Biochemist: The target is an Hpt domain-containing protein from the Vibrio harveyi group, possibly just one domain of it. Where does our nanobody sit?

Structural biologist: On a mostly helical surface that mixes hydrophobic and charged side chains. All structures and binding changes here are computed, not measured in the lab.

Biochemist: The target sequence is: MDKSVFERSTGVAFGSDKGMFFRQLAIKSLQAFQDDARQNCFSNKVLAHRLKGIVSTCGADNAVNVCKKIELYDEIMNKHRTKVIFVRLAAQIICELKHNSEE

The starting nanobody is: QVQLVESGGGLVQAGGSLRLSCAASRSDVRLLFMGWYRQAPGKQRELVADITDGGETKYADSVKGRFTIARDNAKNTAYLQMNSLKPEDTAVYYCNALQFGTDFLTLWGQGTQVTVSS

The predicted pose of the binder on its target:
Amino acid sequence: MDKSVFERSTGVAFGSDKGMFFRQLAIKSLQAFQDDARQNCFSNKVLAHRLKGIVSTCGADNAVNVCKKIELYDEIMNKHRTKVIFVRLAAQIICELKHNSEE
Amino acid sequence: QVQLVESGGGLVQAGGSLRLSCAASRSDVRLLFMGWYRQAPGKQRELVADITDGGETKYADSVKGRFTIARDNAKNTAYLQMNSLKPEDTAVYYCNALQFGTDFLTLWGQGTQVTVSS
Repeated sequence: MDKSVFERSTGVAFGSDKGMFFRQLAIKSLQAFQDDARQNCFSNKVLAHRLKGIVSTCGADNAVNVCKKIELYDEIMNKHRTKVIFVRLAAQIICELKHNSEE
Repeated sequence: QVQLVESGGGLVQAGGSLRLSCAASRSDVRLLFMGWYRQAPGKQRELVADITDGGETKYADSVKGRFTIARDNAKNTAYLQMNSLKPEDTAVYYCNALQFGTDFLTLWGQGTQVTVSS
């Protein structure tokens, strides 16, 4: 995730107090998403739509693009493999959001 | 850093065929999706064909039955076989890929002109 894209999308600096608050809310949402993805109660399209909504608010454009591709394939893609992609994608964005703003 | 190198475009008569290629500059990266979009003058870029690393494919309705996408995962290269070309297929064709690894990264080629004459 590009920090400059985060700042343009959210209107707050990545390392600011407001930015850190936004990042914590996004992390919480992503963790809840991972729990939903692991429970196998939702279609690929529903999960892709939900994740896209979360990652777009923090400006993670590459993650948005992954979600759009999964939506394109709908249920054609293997559900177990797609769940792994969702959980890993969310984990990567969580990690990027947790990274200390050492500026 | 991964770049997409496109080739295979050009001028062809209606009813003819072309084969586009898109090669990643490195074979040691994982590309979840590879595909083509096209853009004609004055129009928005539209999906043409896409293929997953598992071999699942998607095609625009306008090209189904005429175009075939394939990929060689060992070479990180995708191929678009375009048969029964029509003047309406005239556009700049852009290779697209989504890298999956230490980060998720969207890659675009520089574009290849395809011109189909009557």

Numbering is sequential along each chain, not an antibody scheme, and every substitution is in the binder. Would K to I at position 58, with T to N at 102, change binding from the start?

Structural biologist: Yes, it is predicted to be stronger, and this mutant becomes the current lead. I58 in CDR2 lies against target L72 and Y73 as the lysine does, plausibly a better hydrophobic match. N102 in CDR3 only grazes the target at this stage. Either substitution could be responsible.

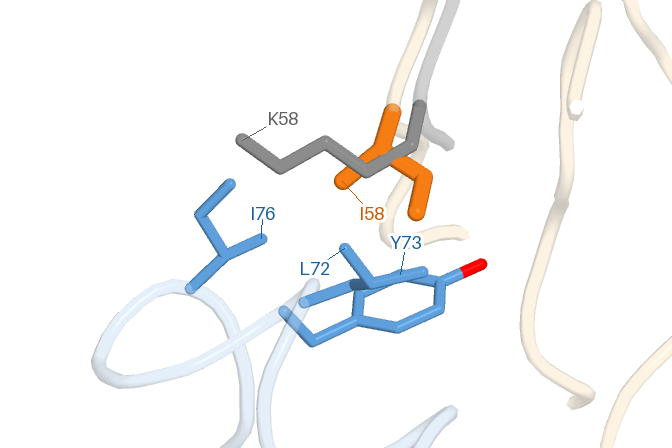
K to I at 58 beside target L72, Y73 and I76, with the old side chain gray, the new orange and target residues blue. The close-ups each come from a single predicted structure, whose polar contacts are dashed; the text follows the consensus of the predictions, so the two can differ.

Biochemist: What's the effect of G to R at position 54?

Structural biologist: Positive, by prediction, so it is carried forward. The CDR2 glycine hardly reaches target R81, whereas arginine packs against it. Arginines can stack despite their like charges, which may explain the gain.

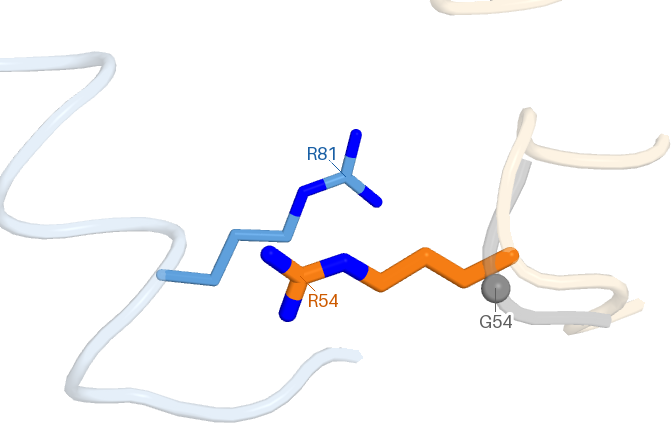
G to R at 54 beside target R81.

Biochemist: True or false: V to I at position 29, L to P at 105 and T to E at 106 strengthen predicted binding.

Structural biologist: True, predicted binding improves, and all three join the current lead. I29 makes no steady contact, and P105 just brushes target N62. E106 trades threonine's hydrogen bonds to target N62 and N65 for packing on N65. Elsewhere, binder E56 gains contacts with target M77 and N78, and binder F100 takes over target L89 from F104. No single substitution can be credited.

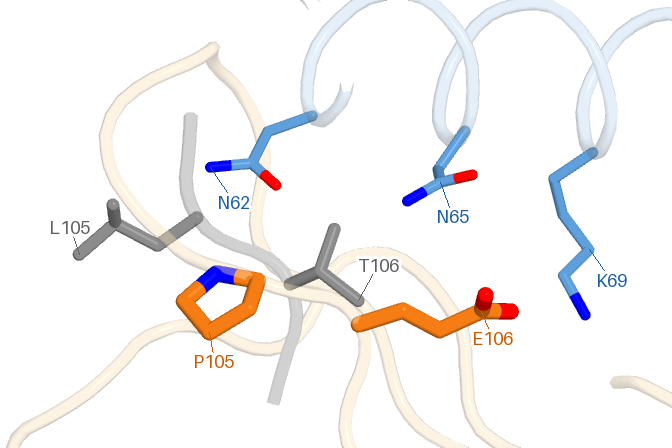
T to E at 106 and L to P at 105, with target N62, N65 and K69.

Biochemist: Is F to E at position 33, with L to F at 98, predicted to bind more tightly or more loosely than the current lead?

Structural biologist: Far more loosely in the prediction, with no reliable pose. In the lead, F33 of CDR1 rests on target K69, I70, Y73 and M77, and L98 of CDR3 on target N65 and K69. A carboxylate probably suits that greasy patch poorly, though the bulkier F98 may contribute.

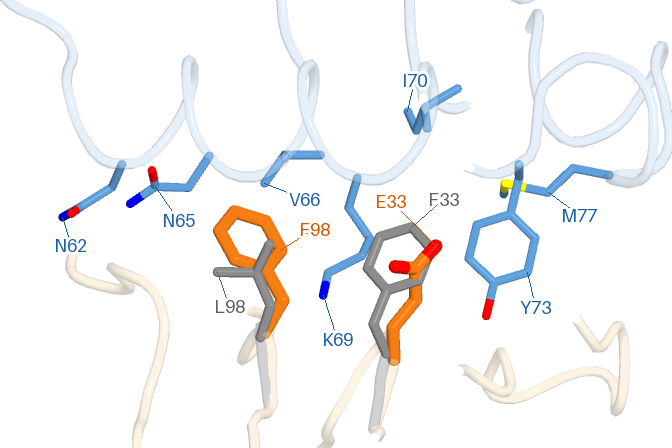
F to E at 33 and L to F at 98, laid onto the earlier pose near target N65, K69 and Y73.

Biochemist: Would you expect R to E at position 54 to bind less well?

Structural biologist: Yes, weaker binding is predicted, even though glutamate forms a salt bridge with target R81. Binder D50 and I51 lose backbone hydrogen bonds to target Y73, so the new ion pair may come at the expense of how CDR2 sits.

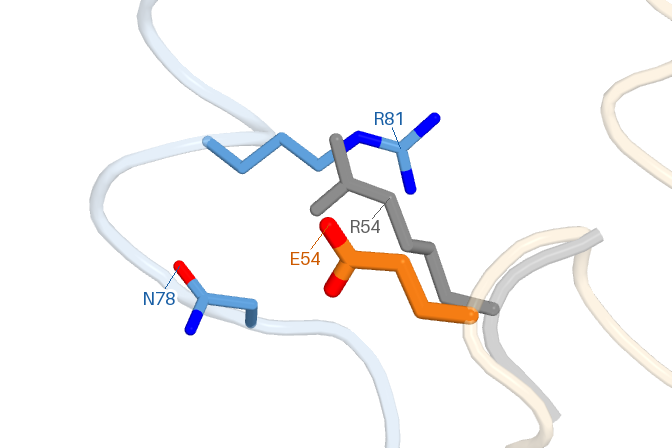
R to E at 54 with target N78 and R81.

Biochemist: Would G to N at position 101 make any difference?

Structural biologist: Yes, predicted binding is much weaker. This CDR3 glycine skims target N62, A63, V66, L89 and Q92. Asparagine hydrogen-bonds to Q92, but binder D103 loses its own bond there, and binder N102 leaves target A63. The loop may have little room for a side chain.

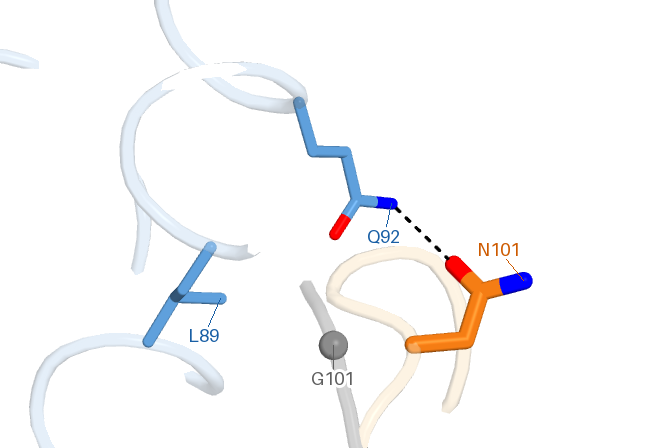
G to N at 101 with target L89 and Q92.

Biochemist: What's the effect of L to T at position 32, F to K at 100 and F to Y at 104?

Structural biologist: Negative, as modelled. In the lead, L32 touches target I85, and F100 covers target I85, R88 and L89. Neither replacement holds a steady contact. Y104 settles on target V66, I85 and L89, but apparently doesn't make up for the lost hydrophobic cover.

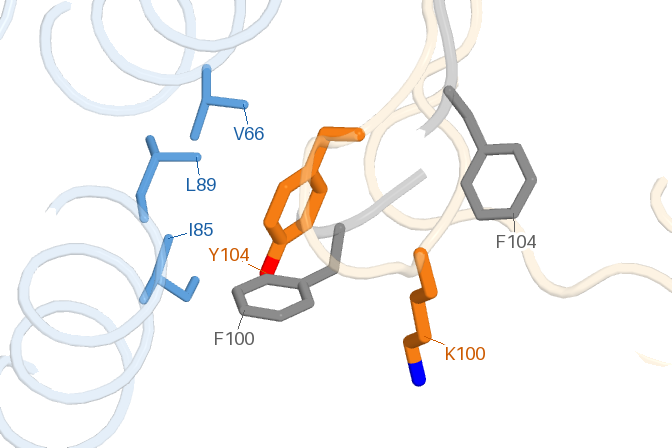
F to Y at 104 and F to K at 100 near target V66, I85 and L89, with the old binder laid onto the new pose.

Biochemist: True or false: D to N at position 50 strengthens predicted binding.

Structural biologist: False; predicted binding falls steeply. Asparagine keeps this CDR2 residue's hydrogen bonds to target Y73 but loses the salt bridge and packing with target K69. The two side chains are nearly the same shape, so the charge is probably what matters.

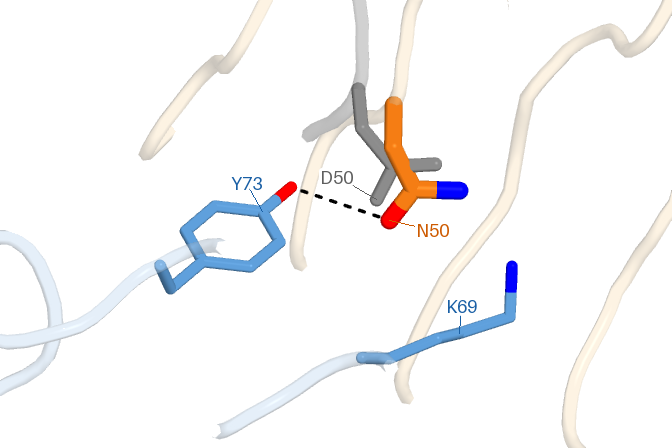
D to N at 50 with target K69 and Y73.

Biochemist: Is modelled binding tighter or looser with F to Q at position 33?

Structural biologist: Much looser, the prediction says, and no convincing pose emerges. This substitution stands alone, so replacing F33 is enough to do that. Glutamine presumably cannot match the ring's broad nonpolar face against target I70, Y73 and M77.

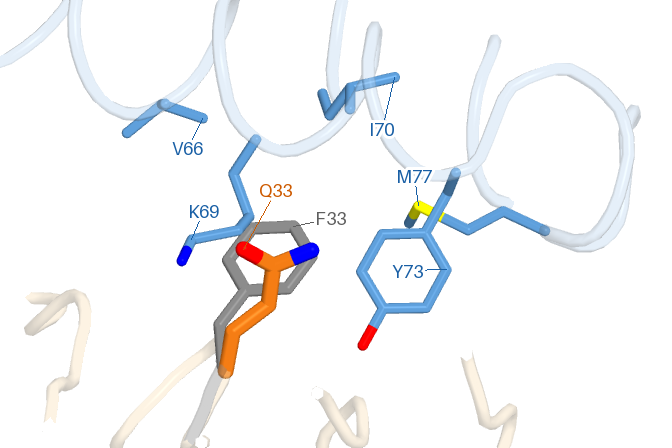
F to Q at 33, laid onto the earlier pose near target K69, I70, Y73 and M77.

Biochemist: Is R to G at position 30, with N to S at 96, predicted to bind less well?

Structural biologist: Yes, far weaker binding is predicted. Glycine removes a like-charge approach to target R81, which sounds helpful, but binder N96 hydrogen-bonds to target K69 in the lead. The mutant docks differently, with S96 bonding to R81 instead. Losing the K69 bond may matter, though the two substitutions aren't separated.

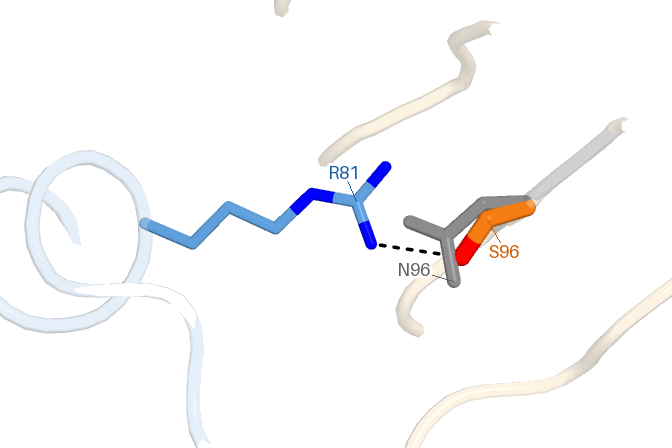
N to S at 96 near target R81, with the old binder laid onto the new pose.

Biochemist: Would G to I at position 101 bind any differently from the current lead?

Structural biologist: Yes, more weakly by prediction. Isoleucine only grazes target Q92, while neighbouring binder F100 comes off target I85 and L89. Both a polar and a nonpolar replacement disturb the loop, suggesting that it needs glycine's small size or flexibility.

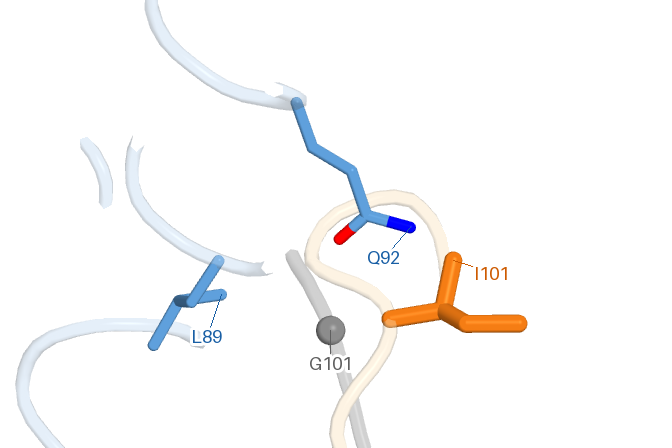
G to I at 101 with target L89 and Q92.

Biochemist: And the effect of F to L at position 33 with N to T at 102?

Structural biologist: Strongly negative in the model, without a trustworthy pose. In the current lead, N102 has become well connected: it packs on target A60, A63 and I93 and hydrogen-bonds to target N62, A63, Q92 and E96. Shorter, branched threonine may not reproduce that network, and leucine lacks F33's ring. Either could be to blame.

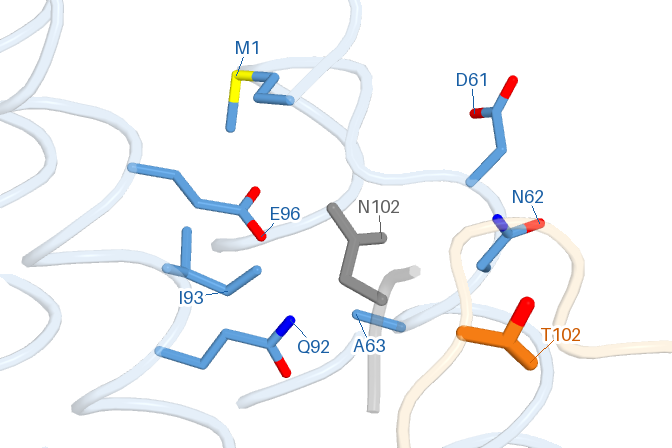
N to T at 102, laid onto the earlier pose near target N62, A63, Q92, I93 and E96.

Biochemist: True or false: R to N at position 54 improves predicted binding.

Structural biologist: False; computed binding is much weaker. Asparagine still touches target R81, with no charge repulsion, yet the pose shifts and binder F100 and N102 lose contacts. Arginine outperforms glycine, glutamate and asparagine here, perhaps through its reach, but the local contacts don't fully explain why.

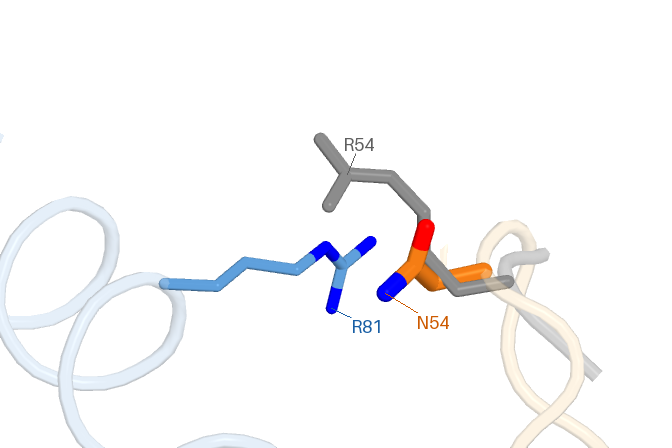
R to N at 54 beside target R81.

Biochemist: Tighter or looser with I to V at position 51, F to K at 100 and P to K at 105?

Structural biologist: Looser, according to the prediction. V51 keeps the backbone hydrogen bond to target Y73, and K105 finds no steady partner. K100 gives up phenylalanine's packing and brings a positive charge near target R88. That is the likeliest cause, though it isn't isolated.

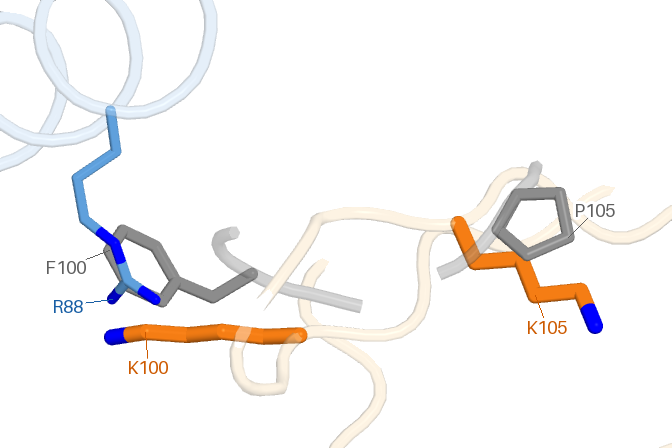
F to K at 100 and P to K at 105 with target R88, the old binder laid onto the new pose.

Biochemist: Is F to L at position 33, with D to N at 103, expected to bind less well?

Structural biologist: Yes, much weaker binding is predicted, and the pose is unresolved. In the lead, D103 hydrogen-bonds to target Q92 near the like-charged target E96, so an amide looks reasonable. Both mutants carrying L33 lose a dependable pose, hinting that hydrophobicity alone is insufficient there, although each has a second substitution.

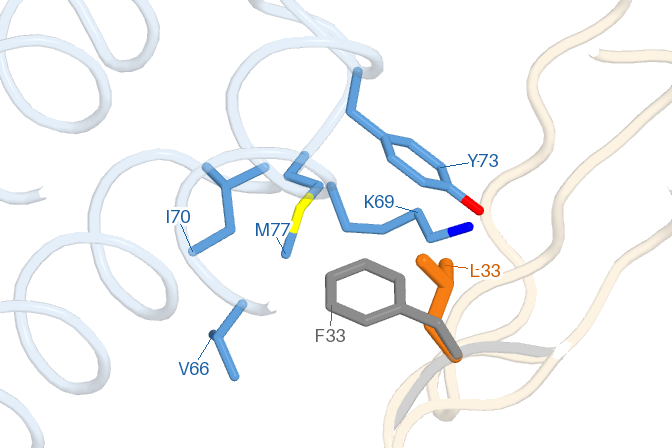
F to L at 33, laid onto the earlier pose near target K69, I70, Y73 and M77.

Biochemist: Would I to R at position 51, E to I at 56 and N to R at 102 change binding?

Structural biologist: Yes, it is predicted to be far weaker, with a shifted pose. R51 retains the backbone bond to target Y73. I56 still lies on target Y73 and I76 but loses target M77 and the hydrogen bond to N78's backbone. R102 merely brushes target Q92, forfeiting asparagine's network. The damage may be shared.

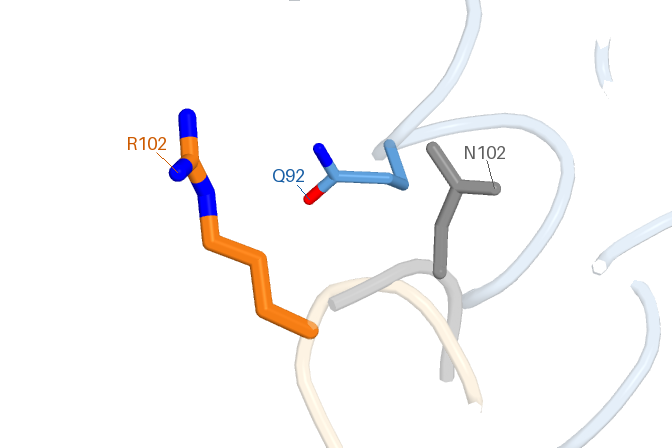
N to R at 102 near target Q92, with the old binder laid onto the new pose.

Biochemist: The effect of E to H at position 106?

Structural biologist: Negative, and heavily so in the prediction. Glutamate rests on target N65, whereas histidine ends up on target Y73 and I76 in a different pose. That modest original contact doesn't explain so large a drop.

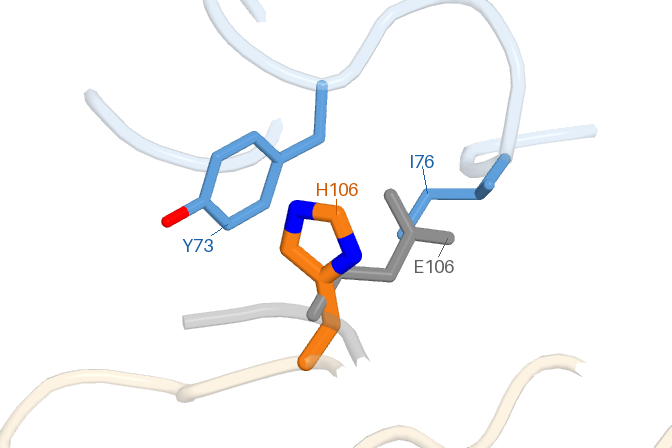
E to H at 106 near target Y73 and I76, with the old binder laid onto the new pose.

Biochemist: True or false: T to L at position 52 with E to D at 106 strengthens predicted binding.

Structural biologist: False; modelled binding weakens greatly. In the lead, T52 tucks against target Y73 and M77, with a backbone hydrogen bond to Y73. Neither new residue holds a contact, the pose shifts, and binder F33 also leaves Y73 and M77. Leucine may crowd that patch, or aspartate may be too short to reach target N65.

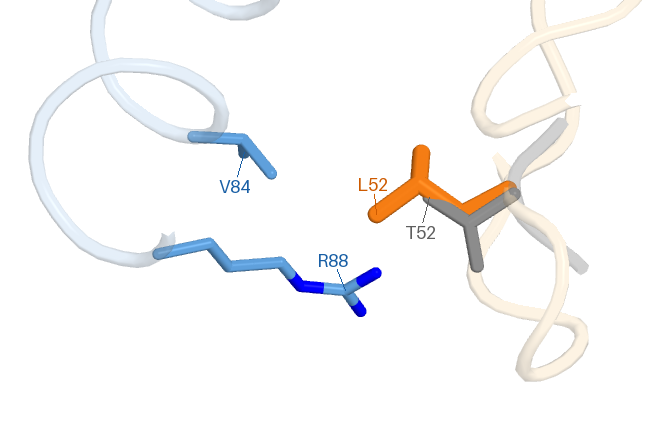
T to L at 52 with target V84 and R88, the old binder laid onto the new pose.

Biochemist: Is T to K at position 57, with I to V at 58, predicted to bind more tightly or more loosely?

Structural biologist: More loosely, by prediction. Position 57 hardly touches the target either way. V58 keeps target Y73 and picks up I76 but loses L72, possibly because it is shorter. Binder F33, F100 and E106 shed contacts too, so the cause is uncertain.

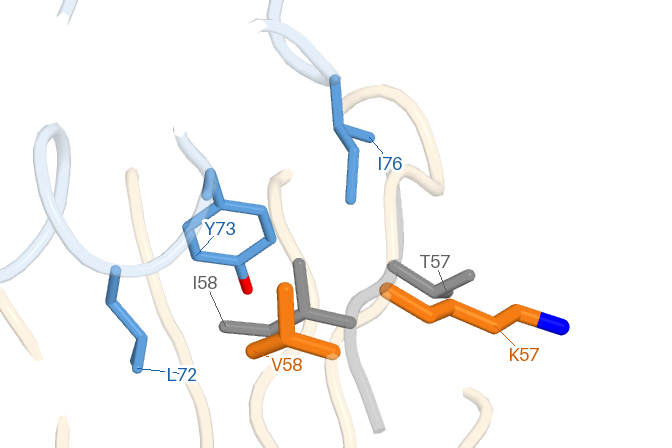
I to V at 58 and T to K at 57, with target L72, Y73 and I76.

Biochemist: Which design comes out best overall?

Structural biologist: The one combining V to I at 29, G to R at 54, K to I at 58, T to N at 102, L to P at 105 and T to E at 106. Its predicted binding is far better than the start's, and its modelled interface is confident.

Its sequence is: QVQLVESGGGLVQAGGSLRLSCAASRSDIRLLFMGWYRQAPGKQRELVADITDRGETIYADSVKGRFTIARDNAKNTAYLQMNSLKPEDTAVYYCNALQFGNDFPELWGQGTQVTVSS

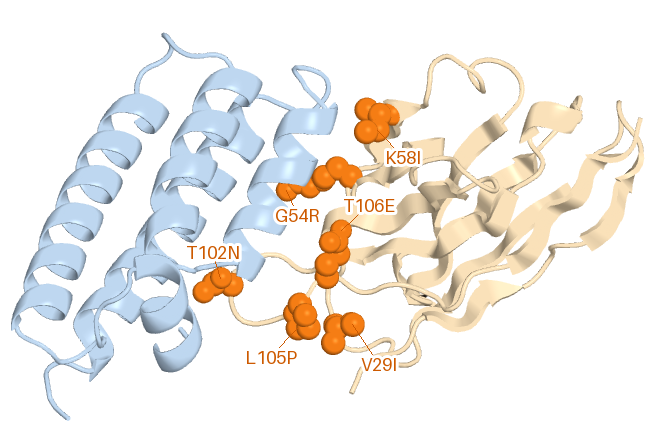
The whole final complex, target pale blue and binder pale orange, with side chains that differ from the start as orange spheres.

Biochemist: So what does this target want from a binder?

Structural biologist: The predictions favor phenylalanine at binder position 33 on the target's K69, I70, Y73 and M77 patch, with a negative charge at 50 paired to K69. They favor arginine at 54 against target R81, glycine at 101, and glutamate over histidine at 106.

With less certainty, because these change only in combinations, they favor threonine at 52 and isoleucine at 58 around target Y73, asparagine at 96 bonding to target K69, phenylalanine at 100 over target I85 and L89, and asparagine at 102 bridging the target's N62 and Q92 regions.

They argue against polar residues at 33, neutralizing 50, adding a side chain at 101 or putting lysine at 100. A new salt bridge or hydrogen bond is no assurance of better predicted binding when neighbouring contacts are lost with it.